The target is a DUF5615 domain-containing protein from the Bacteroidota/Chlorobiota group, possibly a single domain of it: MRILLDECVTKRLKSALEGLEVLTVAEMKWNGVKNGKLLALCEENSFDILLTIDKNIVNQQNIEKFNISIVVFNSSSSKLEELEVFIPAFKANLNHFEKRIAYVIDKQDIQKKI

The starting binder is an antibody Fv: VH: QVQLQESGPGLVKPSETLSLTCTVSGFSVRDSESHWVRQAPGKGLEWLGVIEPSGRTEYNTPFTSRLTISVDTSKNQFSLKLSSVTAADTAVYYCAREEDFVLEHWGQGTLVTVSS VL: EIVLTQSPDFQSVTPKEKVTITCRASQSVKNYLHWYQQKPDQSPKLLIKHASQSVSGIPSRFSGSGSGTDFTLTINSLEAEDAATYYCQQSYSYPETFGQGTKLEIK

The predicted pose of the binder on its target:
């Protein structure tokens, strides 16, 4: 399970995801890459999940074109303490995120999009 | 070889803005988190803040209204501005580079004295 | 904010003795706890990362242990050059914080 943290997500979130292969946009040298190209790069590099707080990605891209799961934390903040609220639901559903589908986590609730 | 070097005025008048630059070599400021830490004479280390590769900043609570950290990727530099300084801001200021959640590389530090 | 409390604040020690310095966090920092040595007029120098991981170029007499809230830096067989102030630091969450420091002097 390879997870990419979108640029808008603090890498400090890795501390709540120990035991998983978690990489950042900066580690991949993909800083500033736009959402469409980012999804293509994720697919080309065998990422399973793109984790983001950018809610606009769901509406801006044709998600079913890319063999990756998109998980959006419905947060207005990238602070670790605020993102940690979403981790229990994310981990509980880690093996149930389907490719070519976006999911929005709102606290403890997960809503499948598209 | 990773190197960091602080530069800026060593003397700043009260109420003015303290401005420092960290020049980096051996890595790009785009690749890792860049931190500022200070140490008042005879005191311990105080974390001031960070700028992440995304451009996101986080500041220590006492400084949120006065501190600005910025980056200039074309010069491979990052900077600190601390407004409305007082004598309490007299300290040695360090820049540091994070590697794998650790402040692994530090500049030599520069003393800034706030005095009339 | 995560508070790190070191103990002792100061210790005067005889060369070749074993020294332990503790760091207690006000809440869990997992293994995101690091140790630094600072000599007068110098920048801090990383000794131990992630609670217990060795750092290249650091003498093997320095070791770290612990996780969560309770951490220890150990200096086995103290050398005269180890006279310095030692700091723990957490990078688990912002704001990052340092312990108040432990000053070691040689008798």
């Amino acid at each position: 399970m390879r997870i990419l943290l979108d640029e808008c997500v603090t890498k400090r979130l890795k501390s709540a995801l120990e035991g998983l292969e978690v990489l950042t946009v900066a580690e991949m040298k993909w800083n500033g890459v736009k959402n469409g190209k980012l999804l293509a790069l994720c697919e080309e590099n065998s990422f399973d999940i793109l984790l983001t707080i950018d809610k606009n990605i769901v509406n801006q891209q044709n998600i079913e074109k890319f063999n990756i799961s998109i998980v959006v934390f419905n947060s207005s903040s990238s602070k670790l303490e605020e993102l940690e609220v979403f981790i229990p639901a994310f981990k509980a559903n880690l093996n149930h995120f389907e490719k070519r589908i976006a999911y929005v986590i709102d606290k403890q609730d997960i809503q499948k999009k598209i | 070889q990773v190197q960091l070097q602080e530069s800026g005025p060593g003397l700043v008048k009260p109420s003015e803005t303290l401005s420092l630059t960290c020049t980096v070599s051996g890595f790009s400021v785009r690749d890792s988190e860049s931190h500022w830490v200070r140490q008042a004479p005879g005191k311990g280390l105080e974390w001031l803040g960070v700028i992440e590769p995304s451009g996101r900043t986080e500041y220590n609570t006492p400084f949120t209204s006065r501190l600005t950290i910025s980056v200039d990727t074309s010069k491979n530099q990052f900077s600190l501005k601390l407004s409305s300084v007082t004598a309490a801001d007299t300290a040695v200021y360090y820049c540091a580079r994070e590697e794998d959640f650790v402040l692994e590389h530090w500049g030599q530090g520069t003393l800034v004295t706030v005095s009339s | 904010e995560i508070v790190l409390t070191q103990s002792p604040d100061f210790q005067s020690v005889t060369p070749k003795e074993k020294v332990t310095i503790t760091c207690r966090a006000s809440q869990s920092v997992k293994n995101y706890l690091h140790w630094y040595q600072q000599k007068p007029d110098q920048s801090p120098k990383l000794l131990i990362k992630h609670a217990s991981q060795s750092v290249s170029g650091i003498p093997s007499r320095f070791s770290g242990s612990g996780s969560g809230t309770d951490f220890t830096l150990t200096i086995n067989s103290l050398e005269a050059e180890d006279a310095a102030t030692y700091y723990c630091q957490q990078s688990y969450s912002y704001p990052e914080t340092f312990g108040q420091g432990t000053k070691l002097e040689i008798k």

The site includes the target's helical residues Lys11, Arg12, Lys14 and Ser15, along with loop residues such as Thr10, Lys29, Ser78 and Lys79. Binder residues are marked HC (heavy chain) or LC (light chain) and numbered sequentially along each chain. All structures and binding effects here are computed, and only experiments could confirm them. Each candidate is compared with the working design, the best so far.

## Candidate 1: HC R56Q

Problem: HC Arg56 in CDR-H2 hydrogen-bonds to the backbone of target Cys8 and to target Ser78, against which it also rests. What does glutamine do here?

Solution: Predicted affinity decreases. Glutamine only grazes these residues, probably because it lacks arginine's reach.

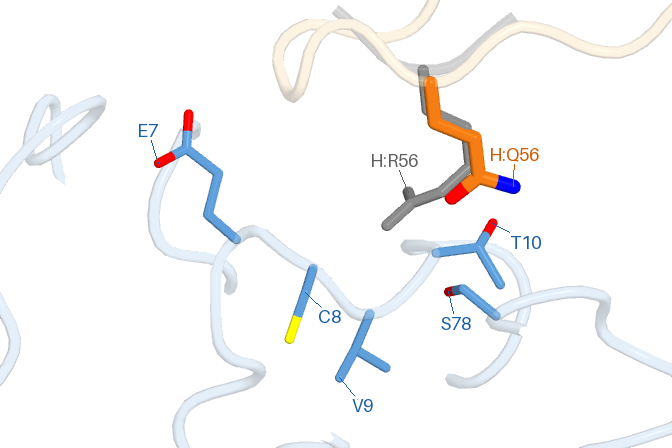
HC R56Q, with the old side chain gray, the new one orange, and target residues including Cys8 and Ser78 blue. Each close-up shows one of several predicted models, with close polar atoms joined by dashes; only those that persist from model to model count as bonds in the text.

## Candidate 2: HC E52K

Problem: HC Glu52 in CDR-H2 hydrogen-bonds to target Thr10. What follows when lysine reverses its charge?

Solution: The modelled interaction gets much weaker. No reliable pose emerges, but a positive charge plausibly suits this lysine-rich site poorly.

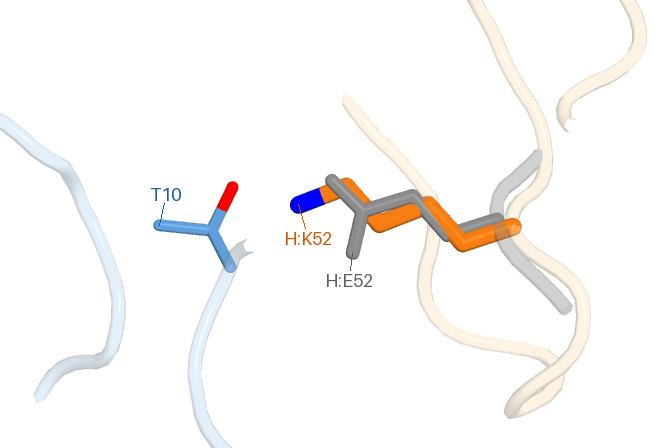
HC E52K laid onto the earlier pose, beside target Thr10.

## Candidate 3: HC R56H

Problem: How does histidine compare with HC Arg56, the partner of target Cys8 and Ser78?

Solution: It is predicted to impair binding severely. Its placement is uncertain, though the short ring probably cannot reproduce arginine's hydrogen bonds.

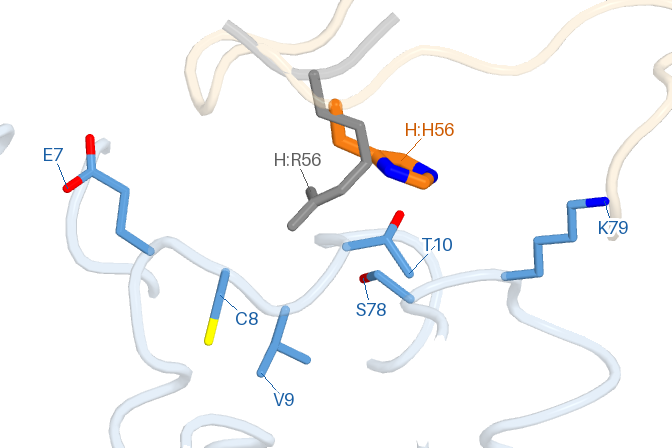
HC R56H with target Cys8, Thr10 and Ser78.

## Candidate 4: LC Y92K

Problem: LC Tyr92 in CDR-L3 lies against target Ser15 and hydrogen-bonds to target Glu84. What happens with lysine?

Solution: Predicted affinity increases, and LC Y92K enters the working design. Lysine only brushes target Arg12, Ser15, Leu80 and Glu84, while LC Tyr32 gains packing against target Glu18. Since lysine forms no salt bridge, the benefit may come from removing the bulky ring.

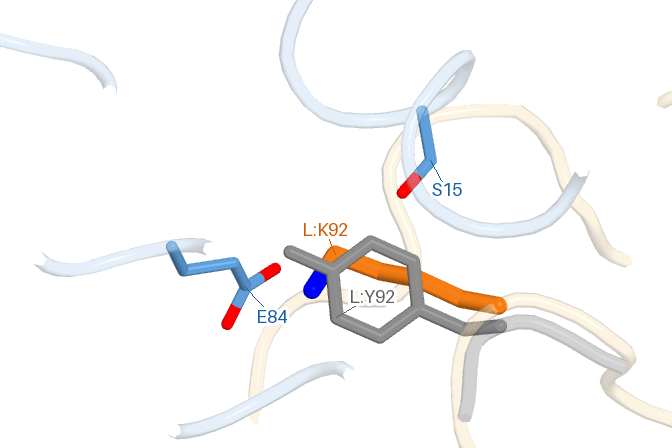
LC Y92K with target Ser15 and Glu84.

## Candidate 5: HC R30T

Problem: HC Arg30 in CDR-H1 makes glancing contact with target Ala26 and Asn31. Does the smaller threonine change anything?

Solution: Predicted affinity stays about the same, so arginine remains. Threonine just skims target Asn31, suggesting that neither side chain contributes much.

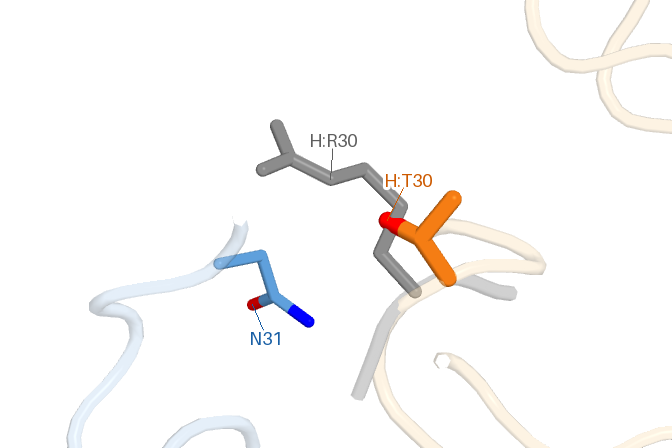
HC R30T beside target Asn31.

## Candidate 6: LC Y94F

Problem: LC Tyr94 in CDR-L3 rests against target Arg12. Phenylalanine keeps the ring and drops the hydroxyl, with what result?

Solution: The replacement is predicted to weaken binding. The ring still meets target Arg12, so the contacts do not explain the loss.

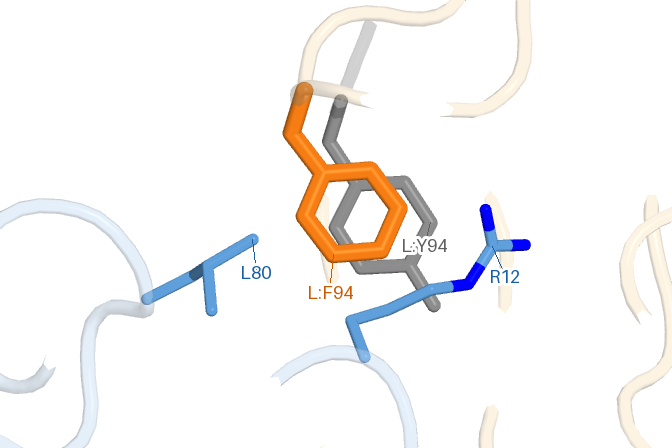
LC Y94F with target Arg12 and Leu80.

## Candidate 7: LC K30Y

Problem: LC Lys30 in CDR-L1 hydrogen-bonds to the backbone of target Ser15. How does tyrosine, also a hydrogen-bond donor, fare?

Solution: Predicted affinity decreases sharply. The complex cannot be placed with confidence. Perhaps a rigid ring cannot position its donor as flexible lysine does.

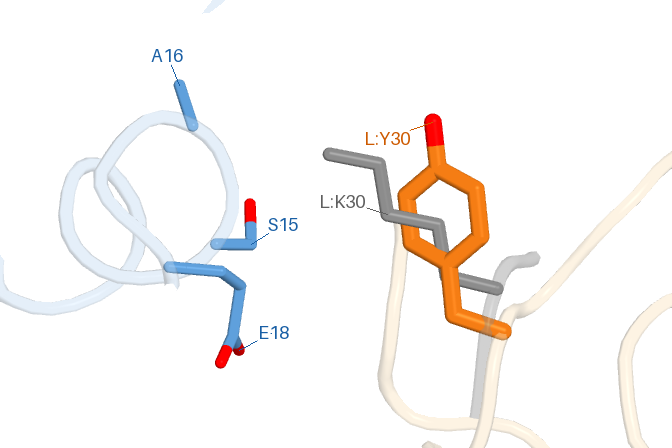
LC K30Y with target Ser15, Ala16 and Glu18.

## Candidate 8: LC E96D

Problem: LC Glu96 in CDR-L3 forms a salt bridge with target Arg12. What comes of aspartate, one methylene shorter?

Solution: The modelled interaction gets stronger, and LC E96D joins LC Y92K in the working design. The salt bridge persists, and the backbone of HC Arg30 gains a hydrogen bond to target Asn31. The shorter acid may let the partners settle together more comfortably.

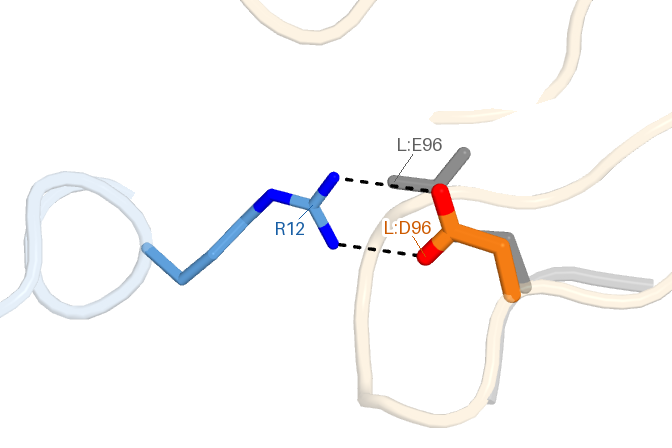
LC E96D beside target Arg12.

## Candidate 9: LC K30F

Problem: What if phenylalanine replaces LC Lys30, which bonds to the backbone of target Ser15?

Solution: This is predicted to impair binding. The ring finds no lasting contact with the target and has no donor, so the lost hydrogen bond is a likely cause.

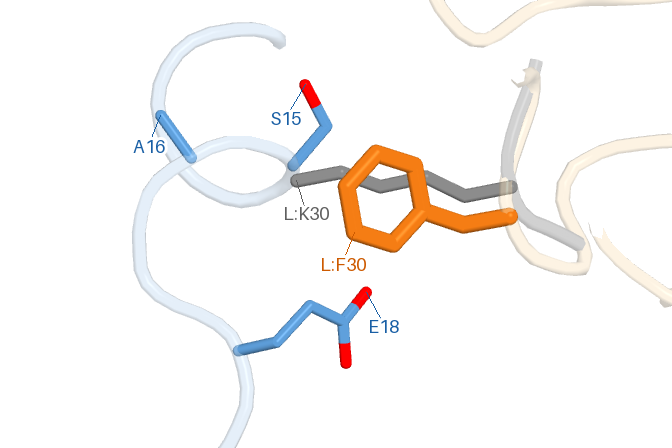
LC K30F with target Ser15, Ala16 and Glu18.

## Candidate 10: HC E52S

Problem: HC Glu52 now packs against target Thr10 as well as hydrogen-bonding to it. How does small, polar serine compare?

Solution: Predicted affinity decreases. Serine makes no stable contact, and HC Arg56 leaves target Ser78 for target Thr10 and the backbone of target Val9. HC Ser54 gains a hydrogen bond to the backbone of target Glu7, but the rearrangement apparently cannot make up for glutamate's reach and charge.

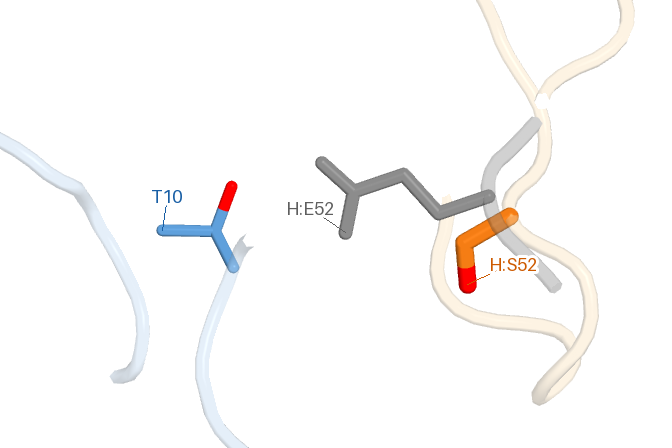
HC E52S beside target Thr10.

## Candidate 11: HC E98P

Problem: HC Glu98 in CDR-H3 forms salt bridges with target Lys11 and Arg12. What is the effect of proline?

Solution: It is predicted to weaken binding greatly. There is no dependable pose to inspect, but proline removes the charge and may also distort the loop.

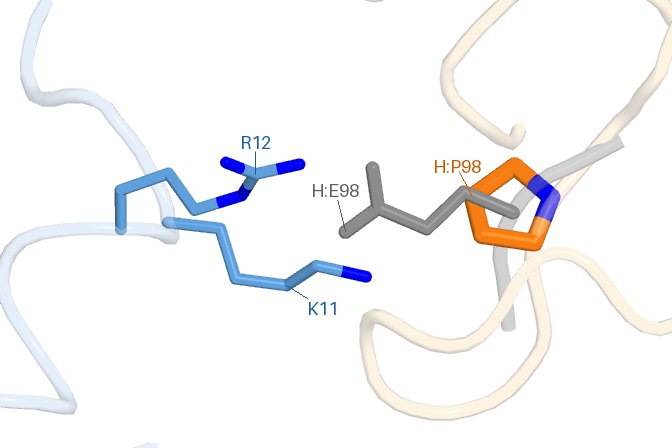
HC E98P laid onto the earlier pose, with target Lys11 and Arg12.

## Candidate 12: HC R30L

Problem: HC Arg30 now hydrogen-bonds through its backbone to target Asn31. What does hydrophobic leucine do?

Solution: The modelled interaction is essentially unchanged, and the replacement is not kept. The hydrogen bond survives, presumably because it needs no particular side chain.

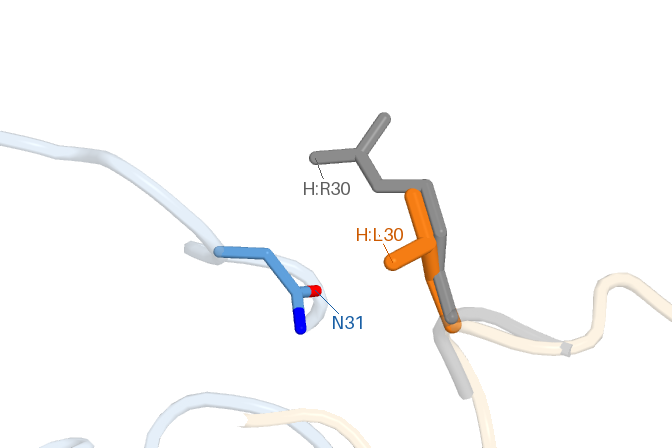
HC R30L beside target Asn31.

## Candidate 13: HC E33W

Problem: HC Glu33 in CDR-H1 makes a salt bridge with target Lys11. How does tryptophan's broad ring compare?

Solution: Predicted affinity decreases steeply. Tryptophan lies against target Lys11 and Ala26, but that packing seems a poor substitute for pairing with the lysine's charge.

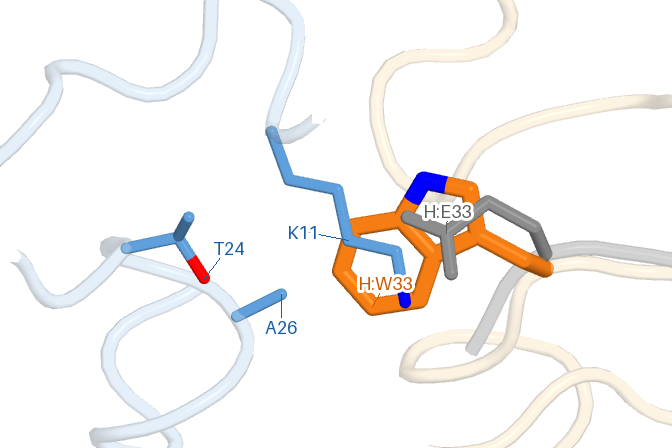
HC E33W with target Lys11, Thr24 and Ala26.

## Candidate 14: HC F101D

Problem: HC Phe101 in CDR-H3 nestles against target Lys11, Arg12 and Lys14. What happens when aspartate faces these positive residues?

Solution: The modelled interaction gets far weaker. Aspartate forms a salt bridge with target Lys11, but the packing disappears. Lysine and arginine have long hydrocarbon stems, and covering them probably matters more here than another charge pair.

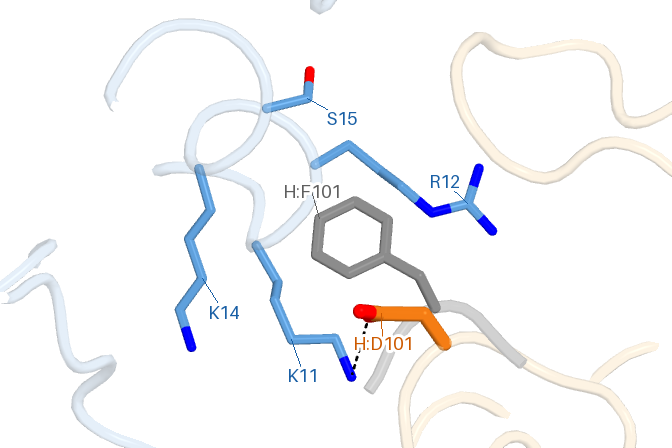
HC F101D with target Lys11, Arg12 and Lys14.

## Candidate 15: HC R56F

Problem: HC Arg56 now rests on target Ser78 and hydrogen-bonds to its backbone and side chain. What does phenylalanine change?

Solution: It is predicted to impair binding heavily. The ring keeps the packing without the hydrogen bonds, and HC Arg30 loses its bond to target Asn31. As with glutamine and histidine, the likely lesson is that this position needs length and donors together.

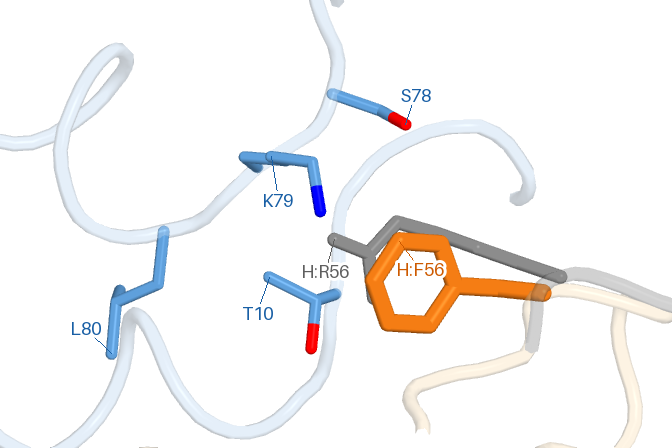
HC R56F with target Thr10, Ser78 and Lys79.

## Candidate 16: LC K92I

Problem: LC Lys92 lightly contacts target Ser15, Leu80 and Glu84. What follows from uncharged isoleucine?

Solution: Predicted affinity holds roughly steady, and lysine stays. Isoleucine grazes target Ser15 and Leu80, while the bond from HC Arg30 to target Asn31 is lost. The earlier gain at this position thus seems to owe little to lysine's charge.

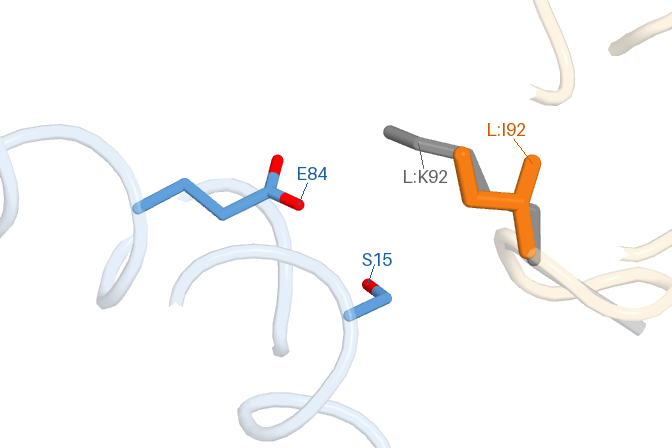
LC K92I with target Ser15 and Glu84.

## Candidate 17: LC S91T

Problem: The backbone of LC Ser91 in CDR-L3 hydrogen-bonds to target Arg12. Does threonine's extra methyl group matter?

Solution: It is predicted to leave binding much as it is, so serine is retained. The backbone bond remains, and there appears to be room for the methyl.

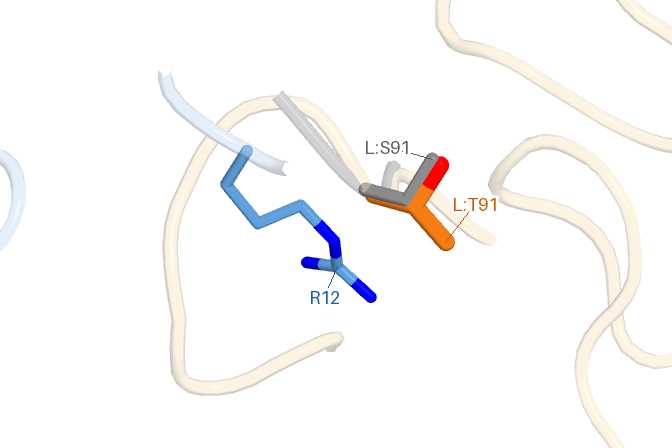
LC S91T beside target Arg12.

## Candidate 18: HC E58Q

Problem: HC Glu58 in CDR-H2 forms a salt bridge with target Lys79. How does glutamine, similar in size but neutral, fare?

Solution: The modelled interaction gets weaker. Glutamine holds no persistent contact, and HC Arg56 shifts toward target Cys8 and Thr10, giving up part of its hold on target Ser78. The negative charge probably helps anchor this loop.

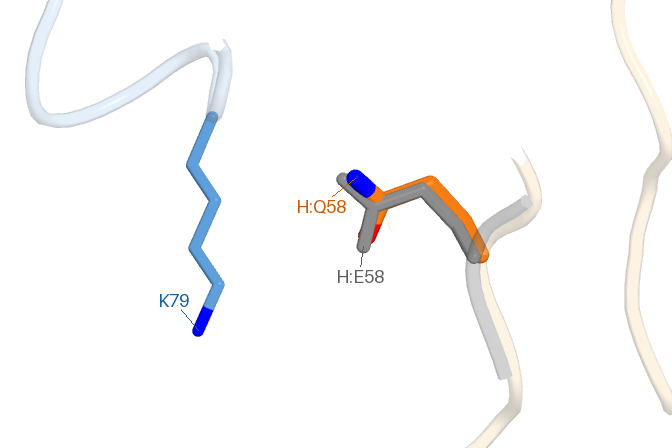
HC E58Q beside target Lys79.

## The resulting design

The best design overall is candidate 8, which carries LC Y92K and LC E96D: VH: QVQLQESGPGLVKPSETLSLTCTVSGFSVRDSESHWVRQAPGKGLEWLGVIEPSGRTEYNTPFTSRLTISVDTSKNQFSLKLSSVTAADTAVYYCAREEDFVLEHWGQGTLVTVSS VL: EIVLTQSPDFQSVTPKEKVTITCRASQSVKNYLHWYQQKPDQSPKLLIKHASQSVSGIPSRFSGSGSGTDFTLTINSLEAEDAATYYCQQSKSYPDTFGQGTKLEIK

Its predicted affinity is far higher than that of the starting design, although the interface is modelled with only moderate confidence.

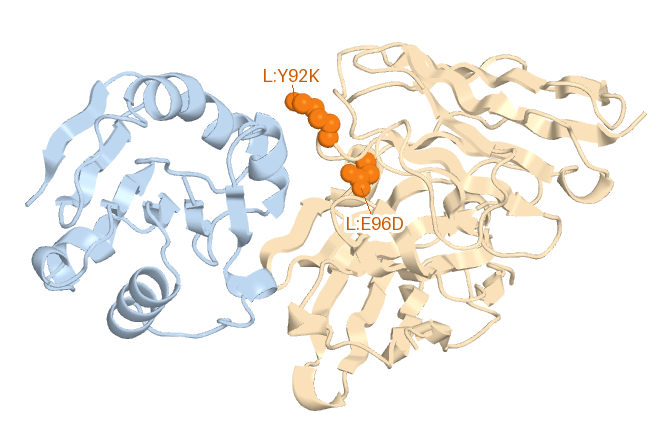
The final complex, with the target pale blue, the binder pale orange, and the LC Y92K and LC E96D side chains as orange spheres.

## What this target wants

The predictions favor acidic side chains facing the target's positive charges. HC Glu33 pairs with target Lys11, HC Glu98 with target Lys11 and Arg12, and HC Glu58 with target Lys79. At LC position 96, aspartate is preferred to glutamate opposite target Arg12. The same basic patch also favors aromatic cover from HC Phe101 and LC Tyr94, the latter with its hydroxyl intact.

Long, charged side chains are favored for the hydrogen bonds: HC Glu52 to target Thr10, HC Arg56 to target Ser78, and LC Lys30 to the backbone of target Ser15. At LC position 92, lysine is preferred to tyrosine, and isoleucine serves about as well as lysine. HC position 30 and LC position 91, which bond through their backbones, tolerate the replacements tried.

The predictions argue against neutralizing or reversing the acids tested, putting rings in place of HC Arg56 or LC Lys30, and trading the packing of HC Phe101 for an extra salt bridge.